Side-chain replacements in a minibinder against a GIY-YIG domain-containing protein

A surface that mixes aromatic and aliphatic side chains with charged ones poses a double problem: a binder must cover the nonpolar groups while compensating any polar group that it strips of water. The site considered here, on a GIY-YIG domain-containing protein from Pseudomonadota, is of this kind. All structures and outcomes below come from computed predictions of the interface, not from measurement.

Target sequence: MSKAASSWFVYMLECKGSRIYTGITVDVEARYAKHCSGQGAAFTRMHKPVRVVAVMPCADRSEASKAEAQLKKLLRPAKLLWAAEWPWVGP

Starting minibinder, 93 residues: DNYNNTPEGKVLIEIVEVLEEIMVQLEEGEIDKPTAIEKIKKIVGKNKKAFKKYEKKLRDFLNKKFPDFSLTFDAFMEAIYELIQFLKKILAQ

Each trial makes replacements in the best binder so far, called the parent, and is compared with it.

Trial 1 is E28R+E78R. Binder Glu28, in helix 1, hydrogen-bonds to the backbone of target Ile20 and, through its own backbone, to Lys79. Binder Glu78, in helix 4, forms a salt bridge with target Arg45. Per the model, the pair probably lowers affinity sharply. No reliable binding geometry emerges, plausibly because both charge reversals face basic parts of the target.

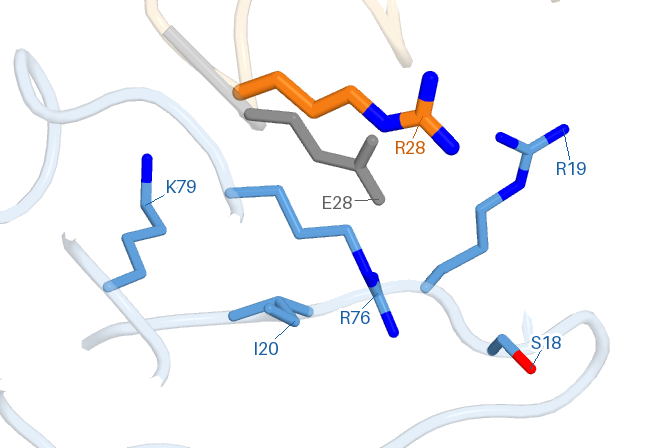
E28R overlaid on the parent's pose, with the old side chain gray, the new one orange, and target residues including Arg19, Ile20 and Lys79 blue. Only one of the repeated predictions is pictured each time, with dashes for its possible hydrogen bonds; the discussion ignores those that don't recur across predictions.

Trial 2, E78V+K88I, replaces the same partner of target Arg45 and a helix 4 lysine that grazes target Met46. Computed scoring places it below the parent. Its placement is uncertain; losing the salt bridge is a likely cost, although K88I may contribute.

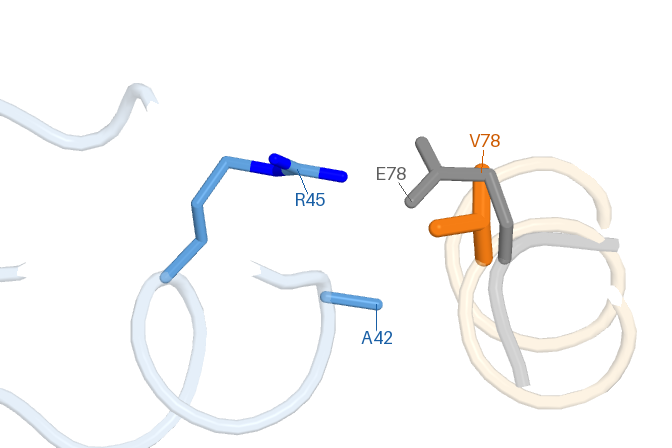
E78V overlaid on the parent's pose, beside target Ala42 and Arg45.

Trial 3 is M23R+G29P. Binder Met23, in helix 1, rests against target Ala42 and Met46, while loop residue Gly29 skims target Lys72 through Leu75 and Lys79. Carrying these replacements, the binder is predicted to attach far less firmly. Its contacts cannot be assigned, but arginine would bring charge into a nonpolar patch, and proline could distort the loop.

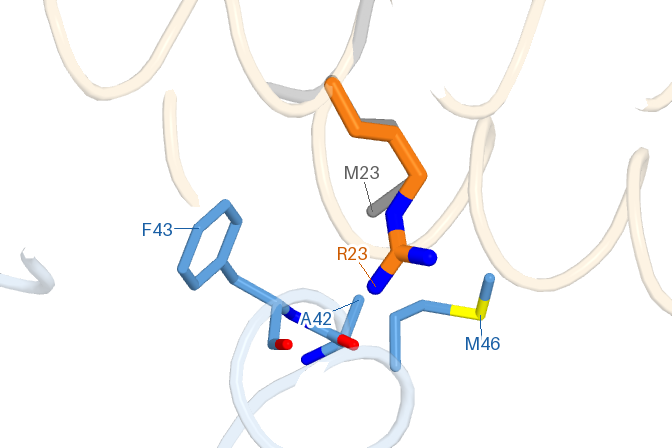
M23R overlaid on the parent's pose, beside target Ala42, Phe43 and Met46.

Trial 4, L71E+D74E, alters two helix 4 residues that have no persistent target contact. Predicted binding goes up, and the variant becomes the parent. Binder Glu71 stays unengaged, but Glu74 hydrogen-bonds to target Tyr21 and forms a salt bridge with Lys72, despite the like charge of nearby target Glu68. The extra methylene probably lets the carboxylate reach these partners, though D74E is not tested alone.

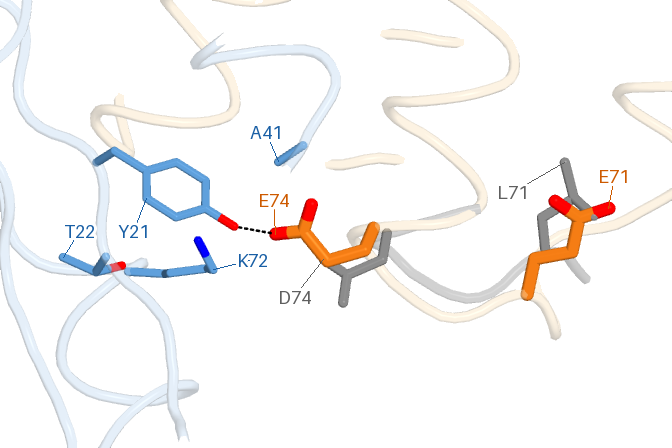
L71E+D74E, with target Tyr21, Thr22, Ala41 and Lys72.

Trial 5 is M77V+I84R, both in helix 4. Binder Met77 lies against target Phe43, and binder Ile84 against target Met46. According to the model, affinity probably falls steeply. The complex is poorly defined, perhaps because valine is too short to reach the ring and arginine is too polar for its methionine neighbor.

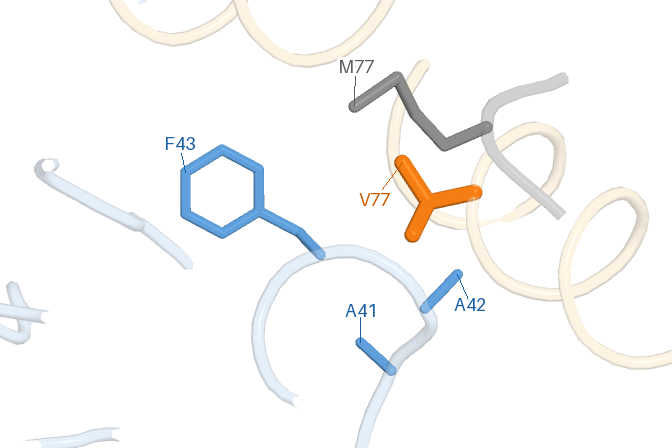
M77V, with target Ala41, Ala42 and Phe43.

Trial 6 is V16I+E27Q, both in helix 1. Binder Val16 makes no lasting contact, whereas Glu27 lies against target Tyr21 and Phe43, hydrogen-bonds to the Thr22 backbone and pairs with Lys72. Scoring of the modelled complex puts the variant far below the parent. No dependable pose results. Glutamine keeps the size of glutamate without its charge, so the charge probably matters, although an effect of V16I cannot be excluded.

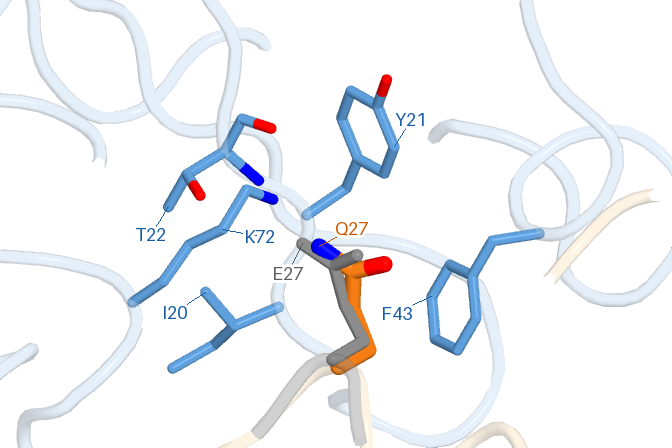
E27Q, with target Tyr21, Thr22, Phe43 and Lys72.

Trial 7, E27T+E28D+G29L, changes three consecutive binder residues that face target Ile20 through Thr22, Phe43, Lys72 and Lys79. With them, the binder is expected to hold much less firmly. Its position is unresolved. The two shortened side chains may fall short of their partners, and leucine may crowd the loop.

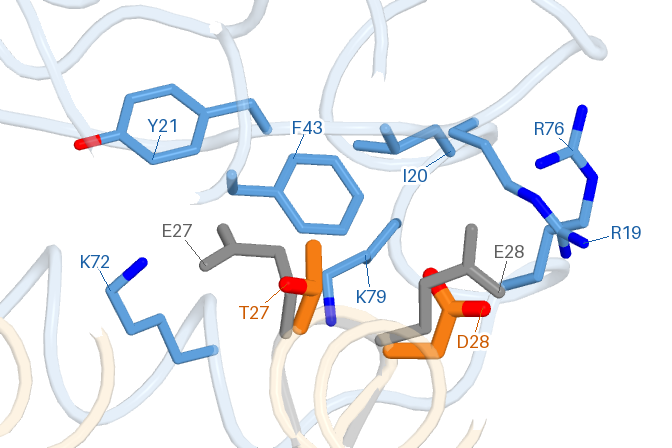
E27T+E28D overlaid on the parent's pose, near target Ile20, Tyr21, Lys72 and Lys79.

Trial 8, M23L+E27L, replaces the methionine on target Ala42 and Met46 and the glutamate linking target Thr22 and Lys72. Modelled binding drops greatly, and no clear docking remains. Leucine preserves nonpolar character at binder position 23 but offers neither side-chain hydrogen bonds nor charge at 27, making the latter the likelier cause.

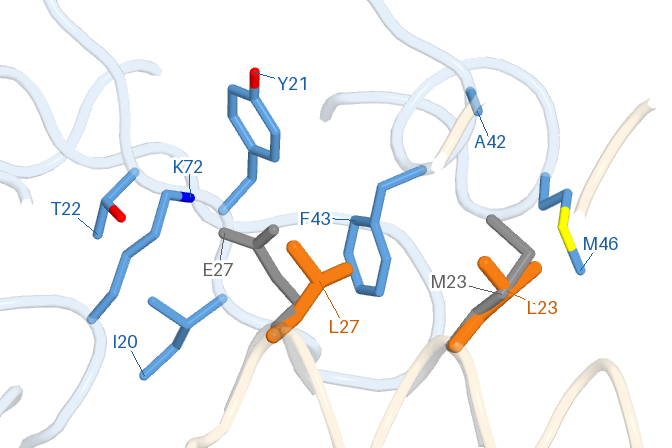
M23L+E27L overlaid on the parent's pose, near target Tyr21, Phe43, Met46 and Lys72.

Trial 9 is V24F+E74H. Binder Val24, in helix 1, nestles against target Arg19, Phe43 and His47, and binder Glu74 engages target Tyr21 and Lys72. The model indicates a large probable loss of affinity. It cannot place the binder reliably. Phenylalanine may be too bulky for the space, and histidine lacks the carboxylate.

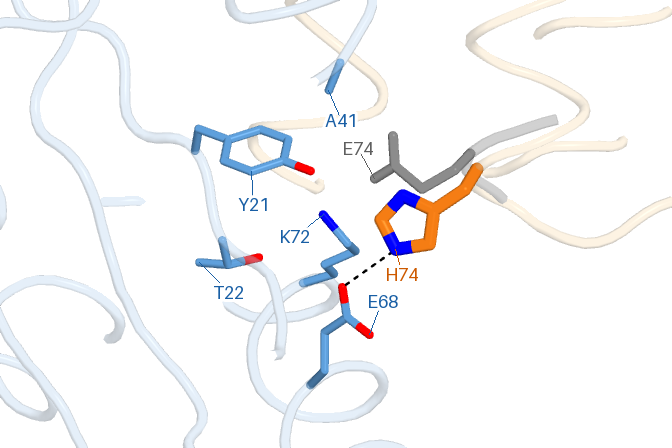
E74H, with target Tyr21, Glu68 and Lys72.

Trial 10, E27R+F73Y, changes two neighbors of target Lys72: the glutamate paired with it and a helix 4 phenylalanine leaning on it. The prediction ranks this variant far beneath the parent. Its contacts are undetermined, but arginine would likely repel the lysine; the effect of the added hydroxyl cannot be separated.

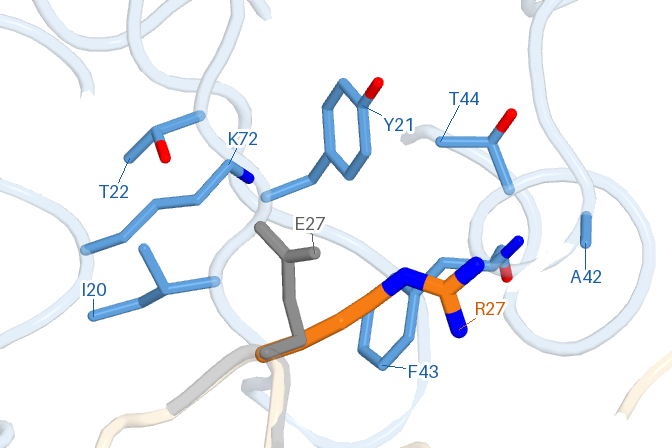
E27R overlaid on the parent's pose, near target Tyr21, Thr22, Phe43 and Lys72.

Trial 11 is E30S+L62K+P67E. Binder Glu30, in a loop, brushes target Leu75, while binder Leu62 in helix 3 and Pro67 in another loop have no regular partners. The binder is predicted to attach more firmly, and all three replacements are carried forward. None of the new residues steadily touches the target, and binder Glu28 loses its hydrogen bond to target Ile20, so the contacts do not explain the gain.

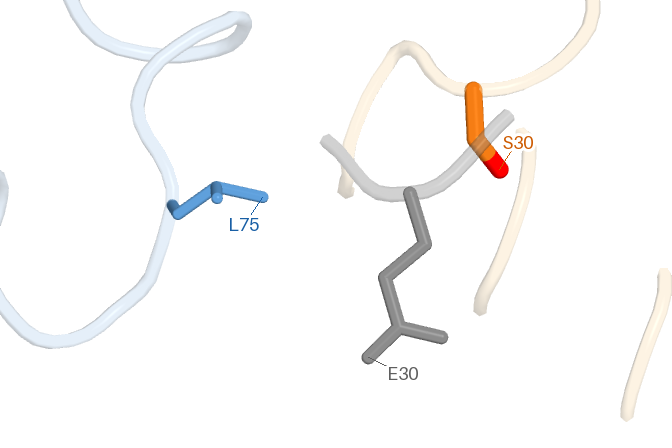
E30S, with target Leu75.

Trial 12 is E27L+E74M. Binder Glu27 retains its network with target Tyr21, Thr22, Phe43 and Lys72, and in this parent binder Glu74 hydrogen-bonds to Tyr21 without the earlier salt bridge. Computed binding goes down sharply. No trustworthy arrangement is found, consistent with nonpolar side chains leaving the target's polar groups unsatisfied.

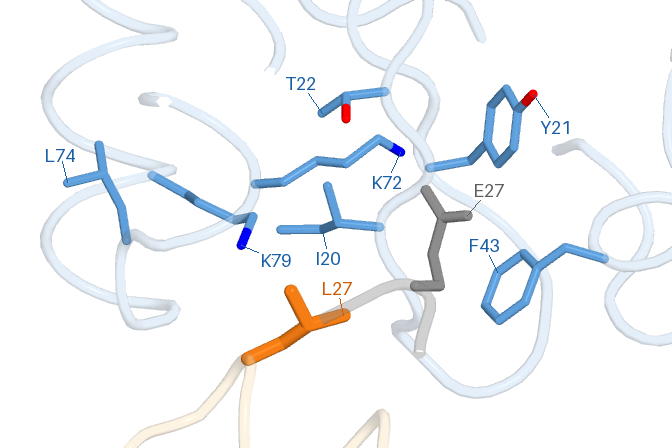
E27L overlaid on the parent's pose, near target Tyr21, Thr22, Phe43 and Lys72.

Trial 13, T6S+K33I, alters a loop threonine and a helix 2 lysine, neither in sustained contact with the target. Per the model, the pair probably boosts affinity greatly, and this variant becomes the parent. The new residues remain unengaged, but contacts appear elsewhere. Binder Asp68 forms a salt bridge with target Arg61, and the backbones of binder Glu27 and Phe69 hydrogen-bond to target Lys79 and Ser65, respectively. An indirect adjustment of the fold or its seating may be responsible.

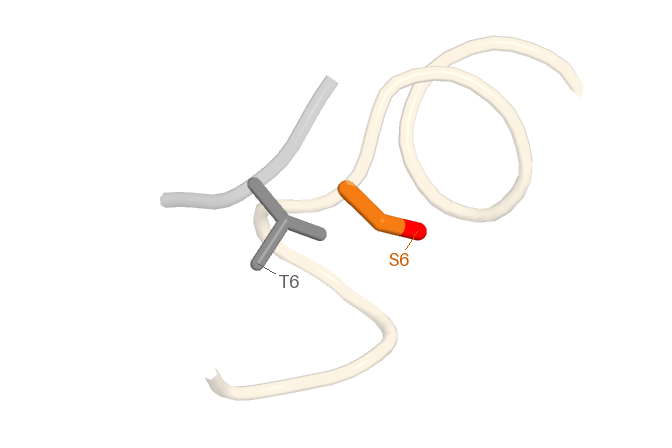
T6S, with no target residue close enough to be drawn.

Trial 14 is S70F+E71Y, in helix 4. Binder Ser70 touches target Ile24 and hydrogen-bonds to Glu68 and, through its backbone, to Ser65; binder Glu71 only grazes target Arg61. Computed scoring places the variant far below the parent. Neither new ring finds a steady partner. Although binder Glu78 gains a hydrogen bond to the target Ala42 backbone, the contacts acquired in trial 13 disappear, suggesting that added bulk unseats this segment.

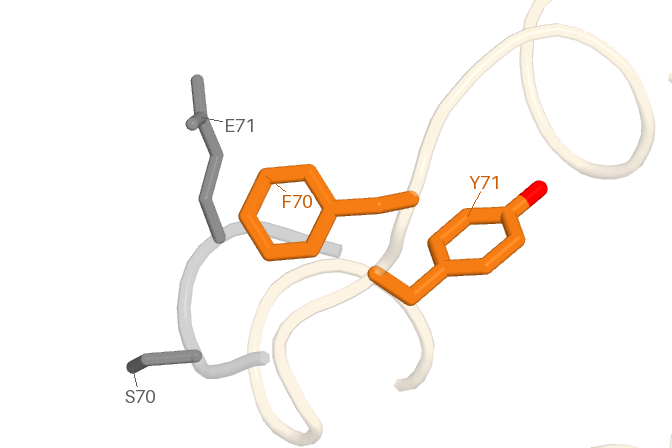
S70F+E71Y, with the parent overlaid on the new pose and no target residue close enough to be drawn.

Trial 15, K52D+T72Y, changes residues in helices 3 and 4 that lack stable target contacts. The binder is expected to attach about as firmly as before, and the parent is retained. Neither new side chain engages the target, which probably explains the tolerance.

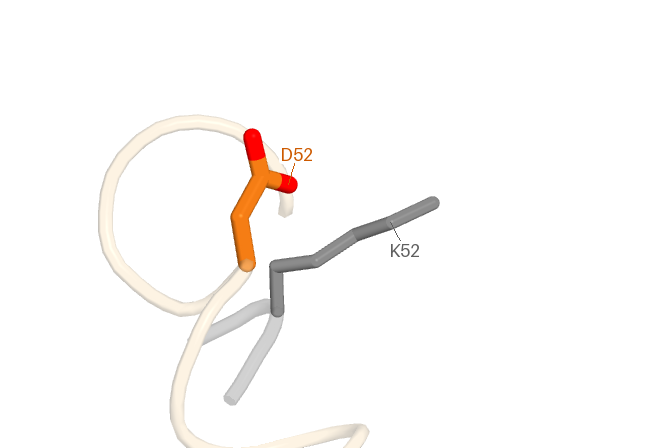
K52D, with no target residue close enough to be drawn.

Trial 16 is E27Y+F69R. Binder Glu27 contacts target Tyr21, Thr22, Phe43, Lys72 and Lys79. Binder Phe69, in helix 4, lies across target Glu68, Ala69 and Lys72, with its backbone bonded to Ser65. Predicted binding falls steeply, leaving no well-defined complex. Tyrosine removes the charge that pairs with target Lys72 while arginine puts a like charge beside it, and either could be damaging.

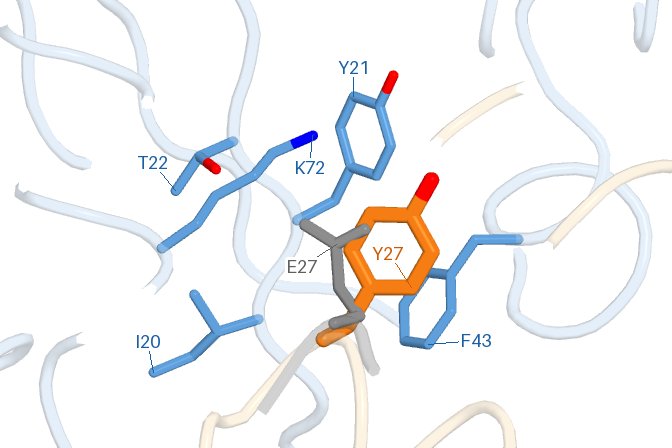
E27Y, with target Tyr21, Thr22, Phe43 and Lys72.

The best design overall is that of trial 13, which carries T6S+E30S+K33I+L62K+P67E+L71E+D74E and is predicted to bind far better than the starting design.

Final sequence: DNYNNSPEGKVLIEIVEVLEEIMVQLEEGSIDIPTAIEKIKKIVGKNKKAFKKYEKKLRDFKNKKFEDFSETFEAFMEAIYELIQFLKKILAQ

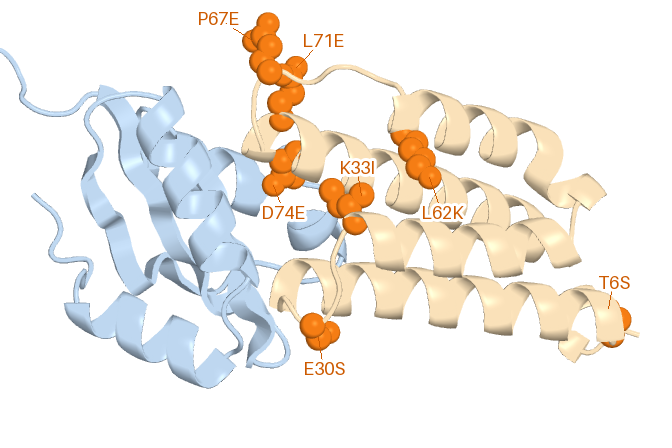
The final complex, with the target pale blue, the binder pale orange and the side chains that differ from the start as orange spheres.

The predictions favor an interface carried by binder helices 1 and 4, with acidic side chains around a nonpolar patch. Because replacements come in groups, the preferences at single positions are inferences. The best supported is glutamate at binder position 27, meeting target Lys72 and the Thr22 backbone; every variant lacking it fares far worse. Glutamate also appears preferred at 74, where it reaches target Tyr21. In the final model, binder Glu28, Asp68 and Glu78 pair with target Arg19, Arg61 and Arg45, respectively.

For packing, the predictions favor nonpolar or aromatic side chains at binder positions 23, 77 and 81 over target Ala42, Phe43 and Met46, phenylalanines at 69 and 73 against target Lys72, and small residues at 24 and 70. They disfavor arginine facing the target's basic or nonpolar patches, removal of the interfacial carboxylates, and large rings where small residues fit. They also favor some replacements outside the interface, whose benefit direct contacts do not explain.